# Edits to an antibody Fv against a phage tail assembly chaperone

The target was phage tail assembly chaperone protein E (or 41 or 14) from Succinivibrionaceae, possibly a single domain of it.

Target sequence: MSYLEQIKSLKFKISKVTVDGVDFYLRELSGKARIDFENEKDLQLRVLKMMHASLCDADGNLTEKPEDFNAFMESVPNKVLNALVNAFSALNITSETSLKN

Starting Fv, numbered sequentially along each chain: VH: EVQLVQSGAEVKKPGSSVKVSCKASGGNFLLSTISWVRQAPGQGLEWMGAIITPQGITNYAQKFQGRVTITADESTSTAYMELSSLRSEDTAVYYCARGILFVYVLLYWGQGTLVTVSS VL: NFMLTQPHSVSESPGKTVTISCTRSSGSITSKRVQWYQQRPGSAPTTVIYENSNRPSGVPDRFSGSIDSSSNSASLTISGLKTEDEADYYCQSVDSGGTNYVFGGGTKLTVL

The two are predicted to dock like this:
């Protein structure tokens, strides 16, 4: 089995976020997706675009396109945005504390 | 406009603890990492650790593991660094610095807090 | 872990160009991005270069950053030196996991 075949068997993590009864899903970013956002020089905007790109359905299929970012940001309530950013961060961060258990 | 304002200078006895605050204004605190960096007199910059503010996840430099505690209060946009079991070699200026989530630059720096440890 | 090694001091005349090196002891300099900070006496550090070569708003274009994979190093280049550039300069990167930040030892730039 090739290295690429072994990697393809790994699943992306999915996180569910519920705000006021509405469910949202985020998928772990691929290594390629992280690199693709390096073109965005506004560092806060880069993180928001990365979060937007990780939105998915319950099965992990990505649902948002880059051209929809501005419309998404204009329509999303601040409460939902904060919850999504928190979930996005937790999904993609490595913790040294978890490694010591 | 992002600003980081730190608490004032402190004089401490050996064996005690110090807690320095860092209040962020401007920008979205939820997208931040807050690092603590110290600088002893005449010495270079030394990273102590960081907190990822939305989650409260911390990472500490090996040298400070067990002595440093970094926390944040999202409601006041304030991060804290507590250093225990102080010694004279802990005399330094302590900086907080704000990075952006998943980006490793420390873009904005506080003014620094002098902590003097003397008997 | 790794170290970032900088010359202790460099000096050059106003109007000239200086280059400050930052060599990574283990792992590739290209695996994680390099930042550069300026610290004037009595002041907090400020960012002059991030992610190898980008300048924050307000940093003059006479400041530039580069990477050399063959020497496993980063460089900060300051052209058209001014007396106000006299400061300490630090490079910084992270370990392979992105969890531990490492500063270089710092370089004192004197403009004579």
């Amino acid at each position: 089995m090739s290295y690429l075949e072994q990697i393809k068997s790994l699943k992306f993590k999915i996180s569910k976020v519920t705000v006021d009864g509405v469910d949202f899903y985020l998928r772990e970013l691929s290594g390629k997706a992280r690199i693709d956002f390096e073109n965005e020089k506004d560092l806060q905007l880069r993180v928001l675009k990365m979060m937007h790109a990780s939105l998915c359905d319950a099965d992990g299929n990505l649902t948002e396109k880059p051209e929809d970012f501005n419309a998404f940001m204009e329509s999303v309530p601040n409460k939902v945005l904060n919850a999504l950013v928190n979930a996005f961060s937790a999904l993609n961060i490595t913790s040294e504390t978890s490694l010591k258990n | 406009e992002v600003q980081l304002v730190q608490s004032g200078a402190e004089v401490k006895k050996p064996g005690s603890s110090v807690k320095v605050s860092c209040k962020a204004s401007g920008g979205n605190f939820l997208l931040s990492t807050i690092s603590w960096v110290r600088q002893a007199p005449g010495q270079g910059l030394e990273w102590m650790g960081a907190i990822i503010t939305p989650q409260g996840i911390t990472n500490y430099a090996q040298k400070f593991q067990g002595r440093v505690t970094i926390t944040a209060d999202e409601s006041t946009s304030t991060a804290y660094m507590e250093l225990s079991s102080l010694r004279s070699e802990d005399t330094a200026v302590y900086y907080c610095a704000r990075g952006i989530l998943f980006v490793y630059v420390l873009l904005y720096w506080g003014q620094g807090t002098l902590v003097t440890v003397s008997s | 872990n790794f170290m970032l090694t900088q010359p202790h001091s460099v000096s050059e005349s106003p109007g000239k160009t200086v280059t400050i090196s930052c060599t990574r002891s283990s792992g590739s300099i290209t695996s994680k991005r390099v930042q550069w900070y300026q610290q004037r006496p009595g002041s907090a550090p400020t960012t002059v270069i991030y992610e190898n070569s980008n300048r924050p708003s307000g940093v003059p274009d006479r400041f530039s950053g580069s990477i050399d994979s063959s020497s496993n190093s980063a460089s900060l280049t300051i052209s058209g030196l001014k007396t106000e550039d006299e400061a300490d300069y630090y490079c910084q990167s992270v370990d392979s996991g992105g969890t531990n930040y490492v500063f270089g030892g710092g370089t004192k730039l004197t403009v004579l």

All structures and binding outcomes were computed predictions, not experimental measurements.

## Heavy-chain Asn28Tyr + light-chain Asn100Tyr

Heavy-chain Asn28Tyr + light-chain Asn100Tyr left the predicted hold on the target tighter than that of the starting design. Heavy-chain Asn28 had only grazed target Gln44, and neither new tyrosine made a lasting contact, so the contacts did not explain the gain. This candidate became the baseline, the design on which further edits were made.

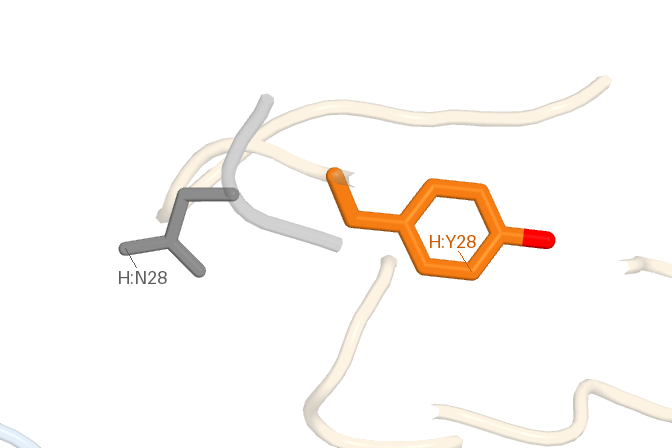
Heavy-chain Asn28Tyr, with the old side chain gray and the new one orange; target residues, blue elsewhere, were too distant to draw. The close-ups each come from a single predicted structure, whose polar contacts are dashed; only those that persist from model to model count as bonds in the text.

## Heavy-chain Leu101Val + light-chain Glu51Asp

Checked in silico, heavy-chain Leu101Val + light-chain Glu51Asp looked like a downgrade and was not kept. Leu101 in CDR-H3 had rested against target Ser89 and Ile93, and Glu51 in CDR-L2 had formed a salt bridge with target Arg46. The shorter side chains may have failed to reach these partners, although the candidate could not be placed reliably.

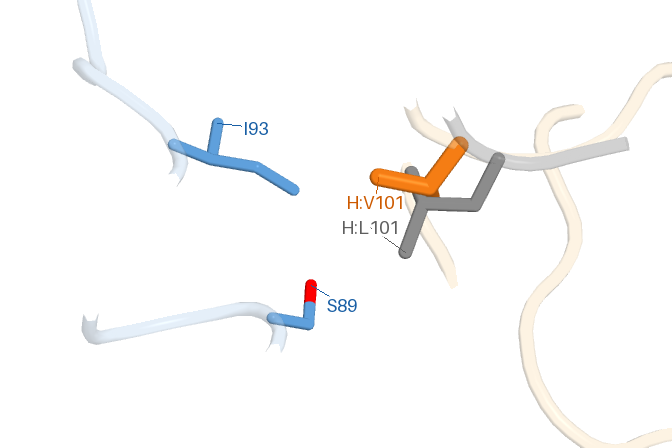
Heavy-chain Leu101Val with target Ser89 and Ile93.

## Light-chain Thr99Glu

With light-chain Thr99Glu, predicted affinity was neither raised nor lowered appreciably, and the baseline stood. This CDR-L3 threonine had no persistent partner, and the glutamate only brushed target Lys100, forming no salt bridge despite the opposite charges.

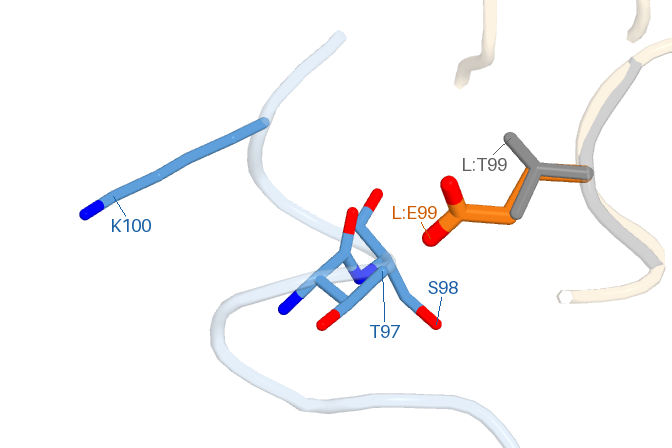
Light-chain Thr99Glu with target Thr97, Ser98 and Lys100, the old binder superposed on the new pose.

## Heavy-chain Tyr104Gly + Leu107Arg + light-chain Tyr50Asp + Glu51Arg

Heavy-chain Tyr104Gly + Leu107Arg + light-chain Tyr50Asp + Glu51Arg left the modelled hold far looser and was discarded. No dependable complex emerged. Heavy-chain Leu107 and light-chain Tyr50 had both lain against target Leu43, whose hydrocarbon side chain offers nothing to a charged group. The charge reversal at light-chain position 51 probably also turned attraction to target Arg46 into repulsion.

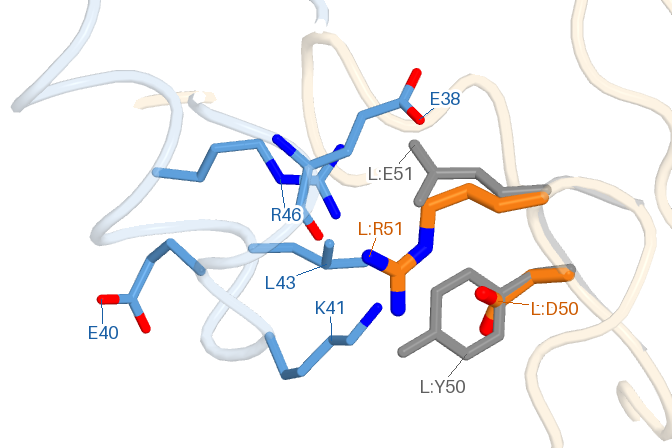
Light-chain Tyr50Asp + Glu51Arg, superposed on the earlier pose, with target Glu38, Lys41, Leu43 and Arg46.

## Heavy-chain Leu31Pro

In silico, heavy-chain Leu31Pro looked like an even trade and was not adopted. The CDR-H1 leucine had contacted target Val47, Val85 and Phe88, whereas proline met Val85 and Ser89. New contacts from heavy-chain Leu30, Pro54 and Gln55 may have offset the lost hydrophobic packing.

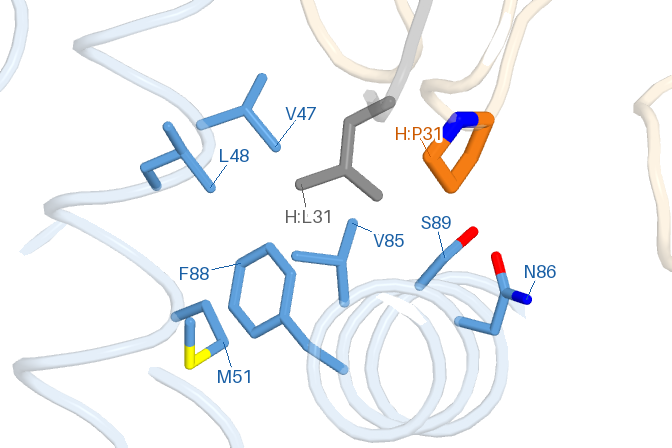
Heavy-chain Leu31Pro with target residues including Val47, Val85, Phe88 and Ser89.

## Heavy-chain Pro54Ser

Heavy-chain Pro54Ser raised predicted affinity relative to the baseline and was carried forward. The CDR-H2 proline had made no stable contact in the baseline, while serine, with its small hydroxyl side chain, hydrogen-bonded to target Ser89. Heavy-chain Tyr28 also settled against target Leu81 and hydrogen-bonded to Asn82. These gains plausibly outweighed the losses, which included the salt bridge from light-chain Arg33 to target Glu38.

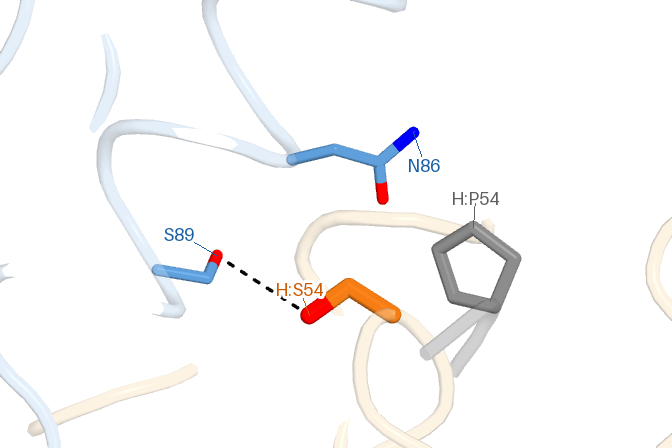
Heavy-chain Pro54Ser with target Asn86 and Ser89, the old binder superposed on the new pose.

## Heavy-chain Leu101Phe + Phe102Leu + Val103Thr + light-chain Ser96Lys

Heavy-chain Leu101Phe + Phe102Leu + Val103Thr + light-chain Ser96Lys tightened the predicted hold and became the baseline. In CDR-H3, Leu101 had only skimmed the surface, but the larger Phe101 lay against target Ser89, Asn92 and Ile93. Heavy-chain Leu102 kept target Phe88 and Asn92 as partners and exchanged Ile93 for Met50. Heavy-chain Thr103 stayed on target Leu43, and light-chain Lys96 had no regular partner. Better filling of the helical surface was a likely cause, although no edit was isolated.

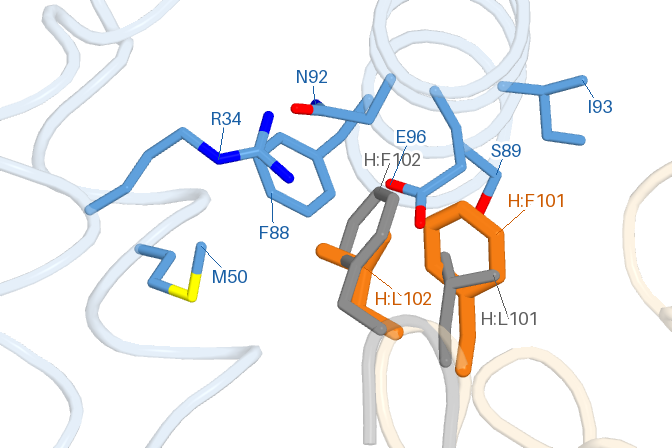
Heavy-chain Leu101Phe + Phe102Leu with target Met50, Phe88, Ser89, Asn92 and Ile93.

## Heavy-chain Leu30Lys

By computation, heavy-chain Leu30Lys looked like a weaker binder and was rejected. The CDR-H1 lysine kept leucine's contact with target Asn82, added Val85 and hydrogen-bonded to Asn86. However, heavy-chain Tyr28 lost its packing against target Asn82 and its bond to that residue's backbone. This disturbance, or the cost of partly burying a charge, may have outweighed the added contacts.

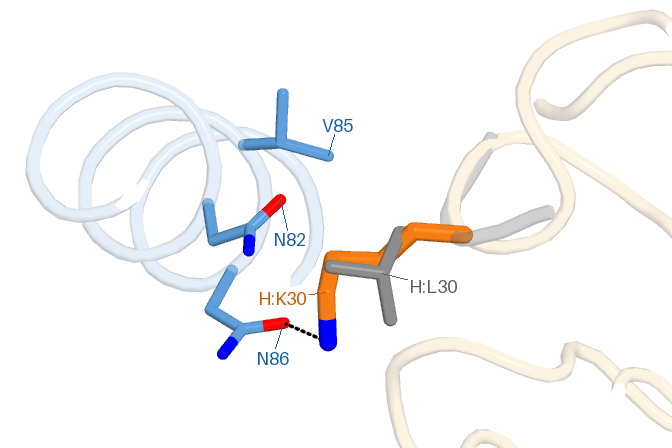
Heavy-chain Leu30Lys with target Asn82, Val85 and Asn86.

## Heavy-chain Leu31Tyr + light-chain Arg33Lys

With heavy-chain Leu31Tyr + light-chain Arg33Lys, predicted affinity fell sharply, and the baseline stood. Leu31 had sat among target Gln44, Val47, Leu48 and Val85; tyrosine retained only Leu48 and Val85. Heavy-chain Tyr28 also lost target Leu48 and Leu81, suggesting crowding by the new ring. Lys33 in CDR-L1 preserved the salt bridge to target Glu38 but not the packing against it, so either edit could have contributed.

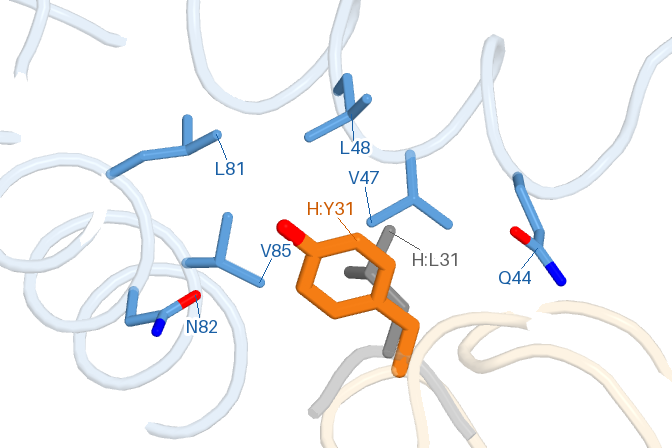
Heavy-chain Leu31Tyr with target Gln44, Val47, Leu48, Leu81 and Val85.

## Heavy-chain Gly27Tyr + Tyr28His + Phe101Asn + Leu102Lys

Heavy-chain Gly27Tyr + Tyr28His + Phe101Asn + Leu102Lys left the computed hold much looser and was discarded. Its placement on the target was uncertain. Tyr28 had covered target Leu48, Leu81 and Val85, while heavy-chain Phe101 and Leu102 had together covered target Met50, Phe88 and Ile93. More polar or charged replacements probably suited both hydrophobic patches poorly.

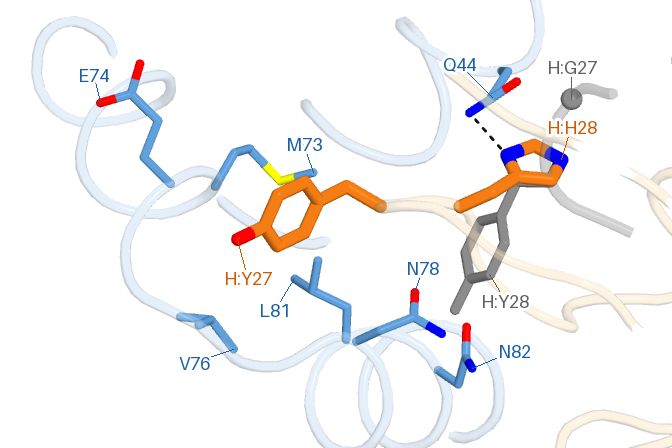
Heavy-chain Gly27Tyr + Tyr28His with target residues including Gln44, Leu81 and Asn82.

## Heavy-chain Leu107Glu

Checked in silico, heavy-chain Leu107Glu looked like a downgrade, and the baseline kept leucine. That CDR-H3 leucine no longer made a sustained contact, whereas glutamate lay against target Leu43. Elsewhere, heavy-chain Tyr28 lost its hydrogen bonds and packing with target Asn82, so the penalty may have reflected a shifted pose more than a local mismatch.

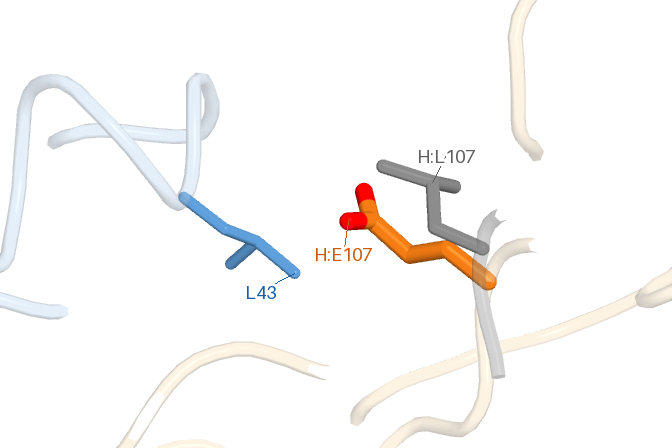
Heavy-chain Leu107Glu with target Leu43.

## Light-chain Gly98Ser

Light-chain Gly98Ser left predicted affinity about level with the baseline, which was retained. The CDR-L3 glycine had no consistent partner, and serine made only glancing contact with target Glu96, as expected of a peripheral position.

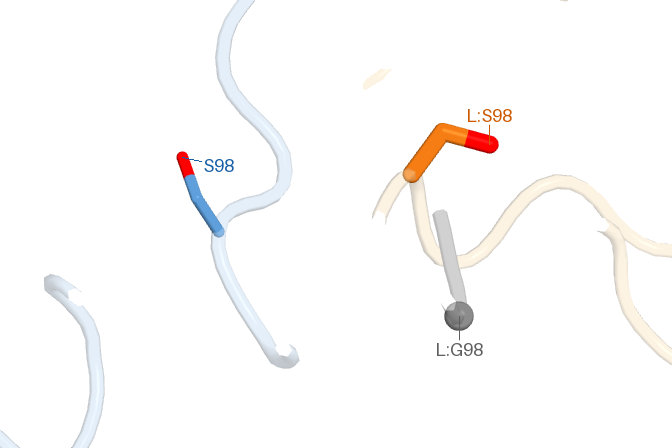
Light-chain Gly98Ser with target Ser98, the old binder superposed on the new pose.

## Heavy-chain Tyr28Phe + Val105Trp + light-chain Tyr50Arg + Asn54Tyr

Heavy-chain Tyr28Phe + Val105Trp + light-chain Tyr50Arg + Asn54Tyr greatly loosened the predicted hold and was rejected. Lacking the hydroxyl, Phe28 still met target Leu48 and Leu81 but no longer hydrogen-bonded to Asn82. Arg50, in the light-chain framework, kept tyrosine's contacts but brought positive charge near target Arg46. Either change could have hurt, as could the added bulk of heavy-chain Trp105 and light-chain Tyr54, which stayed on target Leu43 and Lys41, respectively.

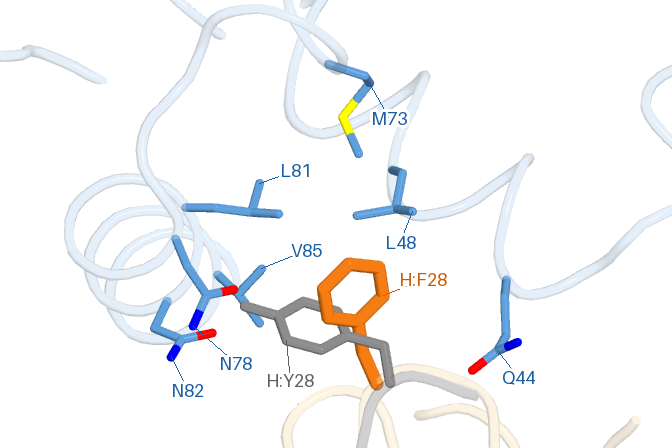
Heavy-chain Tyr28Phe with target Gln44, Leu48, Leu81, Asn82 and Val85.

## Heavy-chain Tyr104Lys + Val105Trp + light-chain Tyr50Lys + Thr99Tyr

As modelled, heavy-chain Tyr104Lys + Val105Trp + light-chain Tyr50Lys + Thr99Tyr looked like a severe downgrade and was dropped. Tyr104 had hydrogen-bonded to target Glu96, and light-chain Tyr50 had engaged target Leu43 and the Lys41 backbone. Like the preceding candidate, this one combined heavy-chain Trp105 with a cation at light-chain position 50. Both were therefore suspect, but no trustworthy structure was obtained to distinguish them.

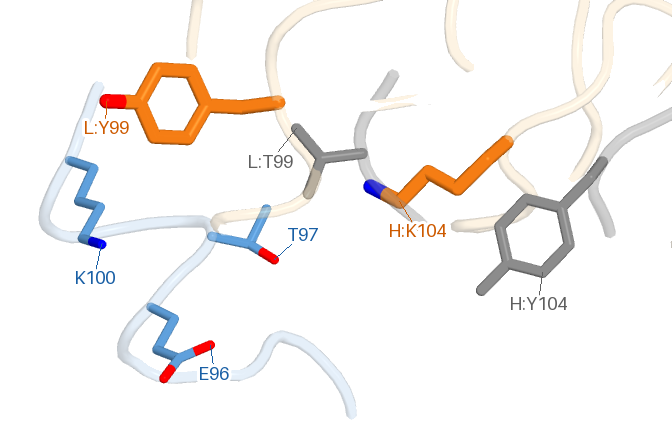
Heavy-chain Tyr104Lys + light-chain Thr99Tyr with target Glu96, Thr97 and Lys100.

## Heavy-chain Thr53Ile + Val105Pro + Leu107Glu + light-chain Gly98Ser

Heavy-chain Thr53Ile + Val105Pro + Leu107Glu + light-chain Gly98Ser raised predicted affinity and became the baseline. Pro105 kept valine's contact with target Leu43 and was joined there by heavy-chain Glu107; the other edited residues made no lasting contact. Heavy-chain Leu30 gained target Val85 and Asn86, and heavy-chain Gln55 gained a hydrogen bond to target Ser89. Heavy-chain Tyr28 lost its packing against target Asn82 but remained hydrogen-bonded to it.

Alone, Leu107Glu had been unfavorable and Gly98Ser neutral. The gain therefore probably involved Thr53Ile, Val105Pro or an interaction among the edits, perhaps through altered loop shape.

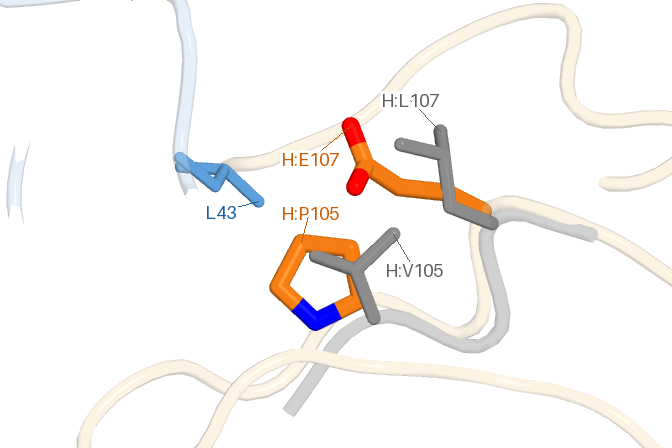
Heavy-chain Val105Pro + Leu107Glu with target Leu43.

## Heavy-chain Tyr28Asn + Phe101Leu + Pro105Val + light-chain Tyr100Gly

Heavy-chain Tyr28Asn + Phe101Leu + Pro105Val + light-chain Tyr100Gly left the expected hold looser and was not kept. Asn28 preserved the backbone hydrogen bond with target Gln44 but lost Leu48, Leu81, Asn82 and Val85. Heavy-chain Leu101 did not reach target Val47, Val85 or Phe88 as phenylalanine had, and heavy-chain Val105 scarcely met target Leu43. These losses suggested that the replaced heavy-chain residues mattered, without apportioning the effect.

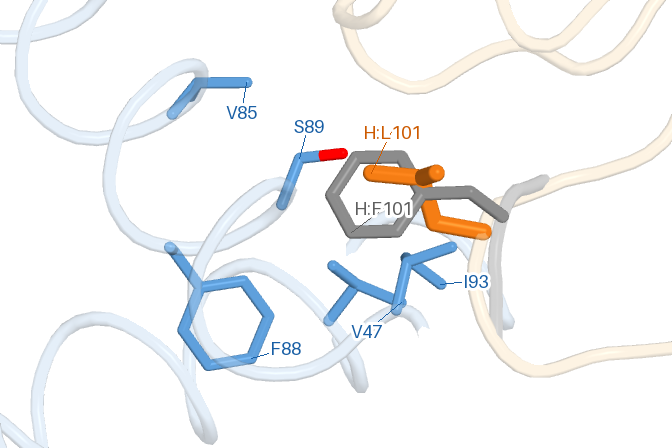
Heavy-chain Phe101Leu with target Val47, Val85, Phe88, Ser89 and Ile93.

## Heavy-chain Arg98Leu + Thr103Phe

In silico, heavy-chain Arg98Leu + Thr103Phe looked neutral, and the baseline was unchanged. In CDR-H3, Leu98 gave up arginine's hydrogen bond to target Gln44, while the phenylalanine extended beyond target Leu43 to Arg46, Val47 and Met50. The lost bond and the broader packing may have cancelled.

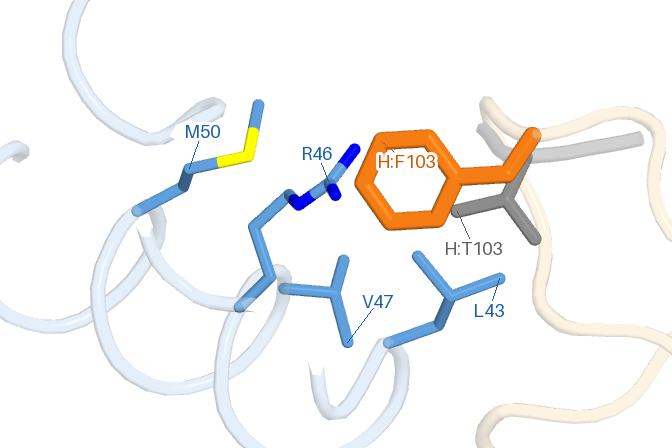
Heavy-chain Thr103Phe with target Leu43, Arg46, Val47 and Met50.

## Heavy-chain Leu31Phe + Gln55Arg + Pro105Ser + light-chain Tyr100Trp

With heavy-chain Leu31Phe + Gln55Arg + Pro105Ser + light-chain Tyr100Trp, predicted affinity was greatly lowered, and the candidate was rejected. Phe31 kept leucine's partners, but heavy-chain Tyr28 lost target Leu48, as it had with tyrosine at position 31. Heavy-chain Arg55 lacked glutamine's hydrogen bonds to target Ser89 and the Asn86 backbone, and heavy-chain Ser105 hardly reached target Leu43. New contacts from light-chain Trp100 to target Leu99 and Lys100 apparently did not compensate.

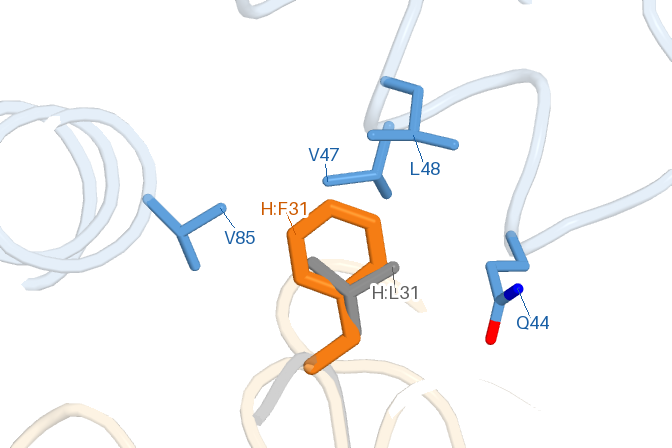
Heavy-chain Leu31Phe with target Gln44, Val47, Leu48 and Val85.

## The resulting design and what the predictions favored

The best design was the last baseline, predicted to bind far better than the starting Fv and with a confidently modelled interface. It carried heavy-chain Asn28Tyr + Thr53Ile + Pro54Ser + Leu101Phe + Phe102Leu + Val103Thr + Val105Pro + Leu107Glu and light-chain Ser96Lys + Gly98Ser + Asn100Tyr.

Final sequence: VH: EVQLVQSGAEVKKPGSSVKVSCKASGGYFLLSTISWVRQAPGQGLEWMGAIIISQGITNYAQKFQGRVTITADESTSTAYMELSSLRSEDTAVYYCARGIFLTYPLEYWGQGTLVTVSS VL: NFMLTQPHSVSESPGKTVTISCTRSSGSITSKRVQWYQQRPGSAPTTVIYENSNRPSGVPDRFSGSIDSSSNSASLTISGLKTEDEADYYCQSVDKGSTYYVFGGGTKLTVL

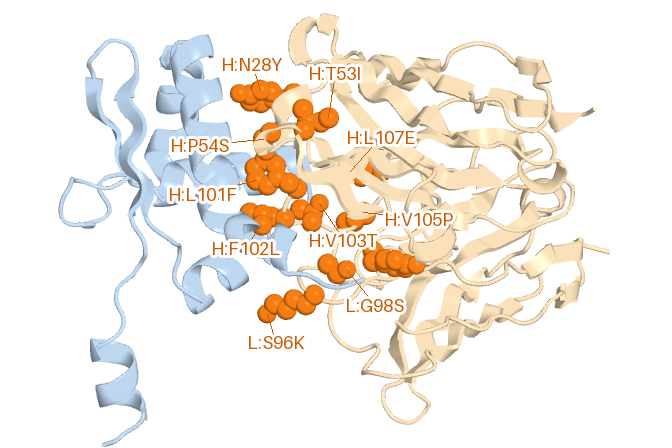
The final complex, with the target pale blue, the binder pale orange and side chains that differ from the start as orange spheres.

The predictions favored hydrophobic coverage of the target's helices, edged by hydrogen bonds. In heavy-chain CDR-H1, Tyr28 supplied a ring for target Leu48, Leu81 and Val85 and a hydroxyl for Asn82, supported by leucines at binder positions 30 and 31. In CDR-H2, the neutral polar Ser54 and Gln55 suited target Ser89. In CDR-H3, aromatic Phe101 and aliphatic Leu102 covered target Phe88 and Ile93, while heavy-chain Ile100 and Pro105 gave target Leu43 nonpolar partners. The light chain contributed Tyr50 for the target Lys41 backbone, acidic Glu51 for target Arg46 and a basic CDR-L1 residue, finally Lys32, for target Glu38.

The predictions disfavored lysine at heavy-chain position 30, and glutamate at 107 when introduced alone. They also disfavored candidates with aromatic rings at heavy-chain position 31, arginine at 55, smaller or polar residues at 101, lysine at 102, tryptophan or serine at 105, a charge at light-chain position 50, or replacement of light-chain Glu51. These latter warnings came from combined edits and were therefore less certain for any single position.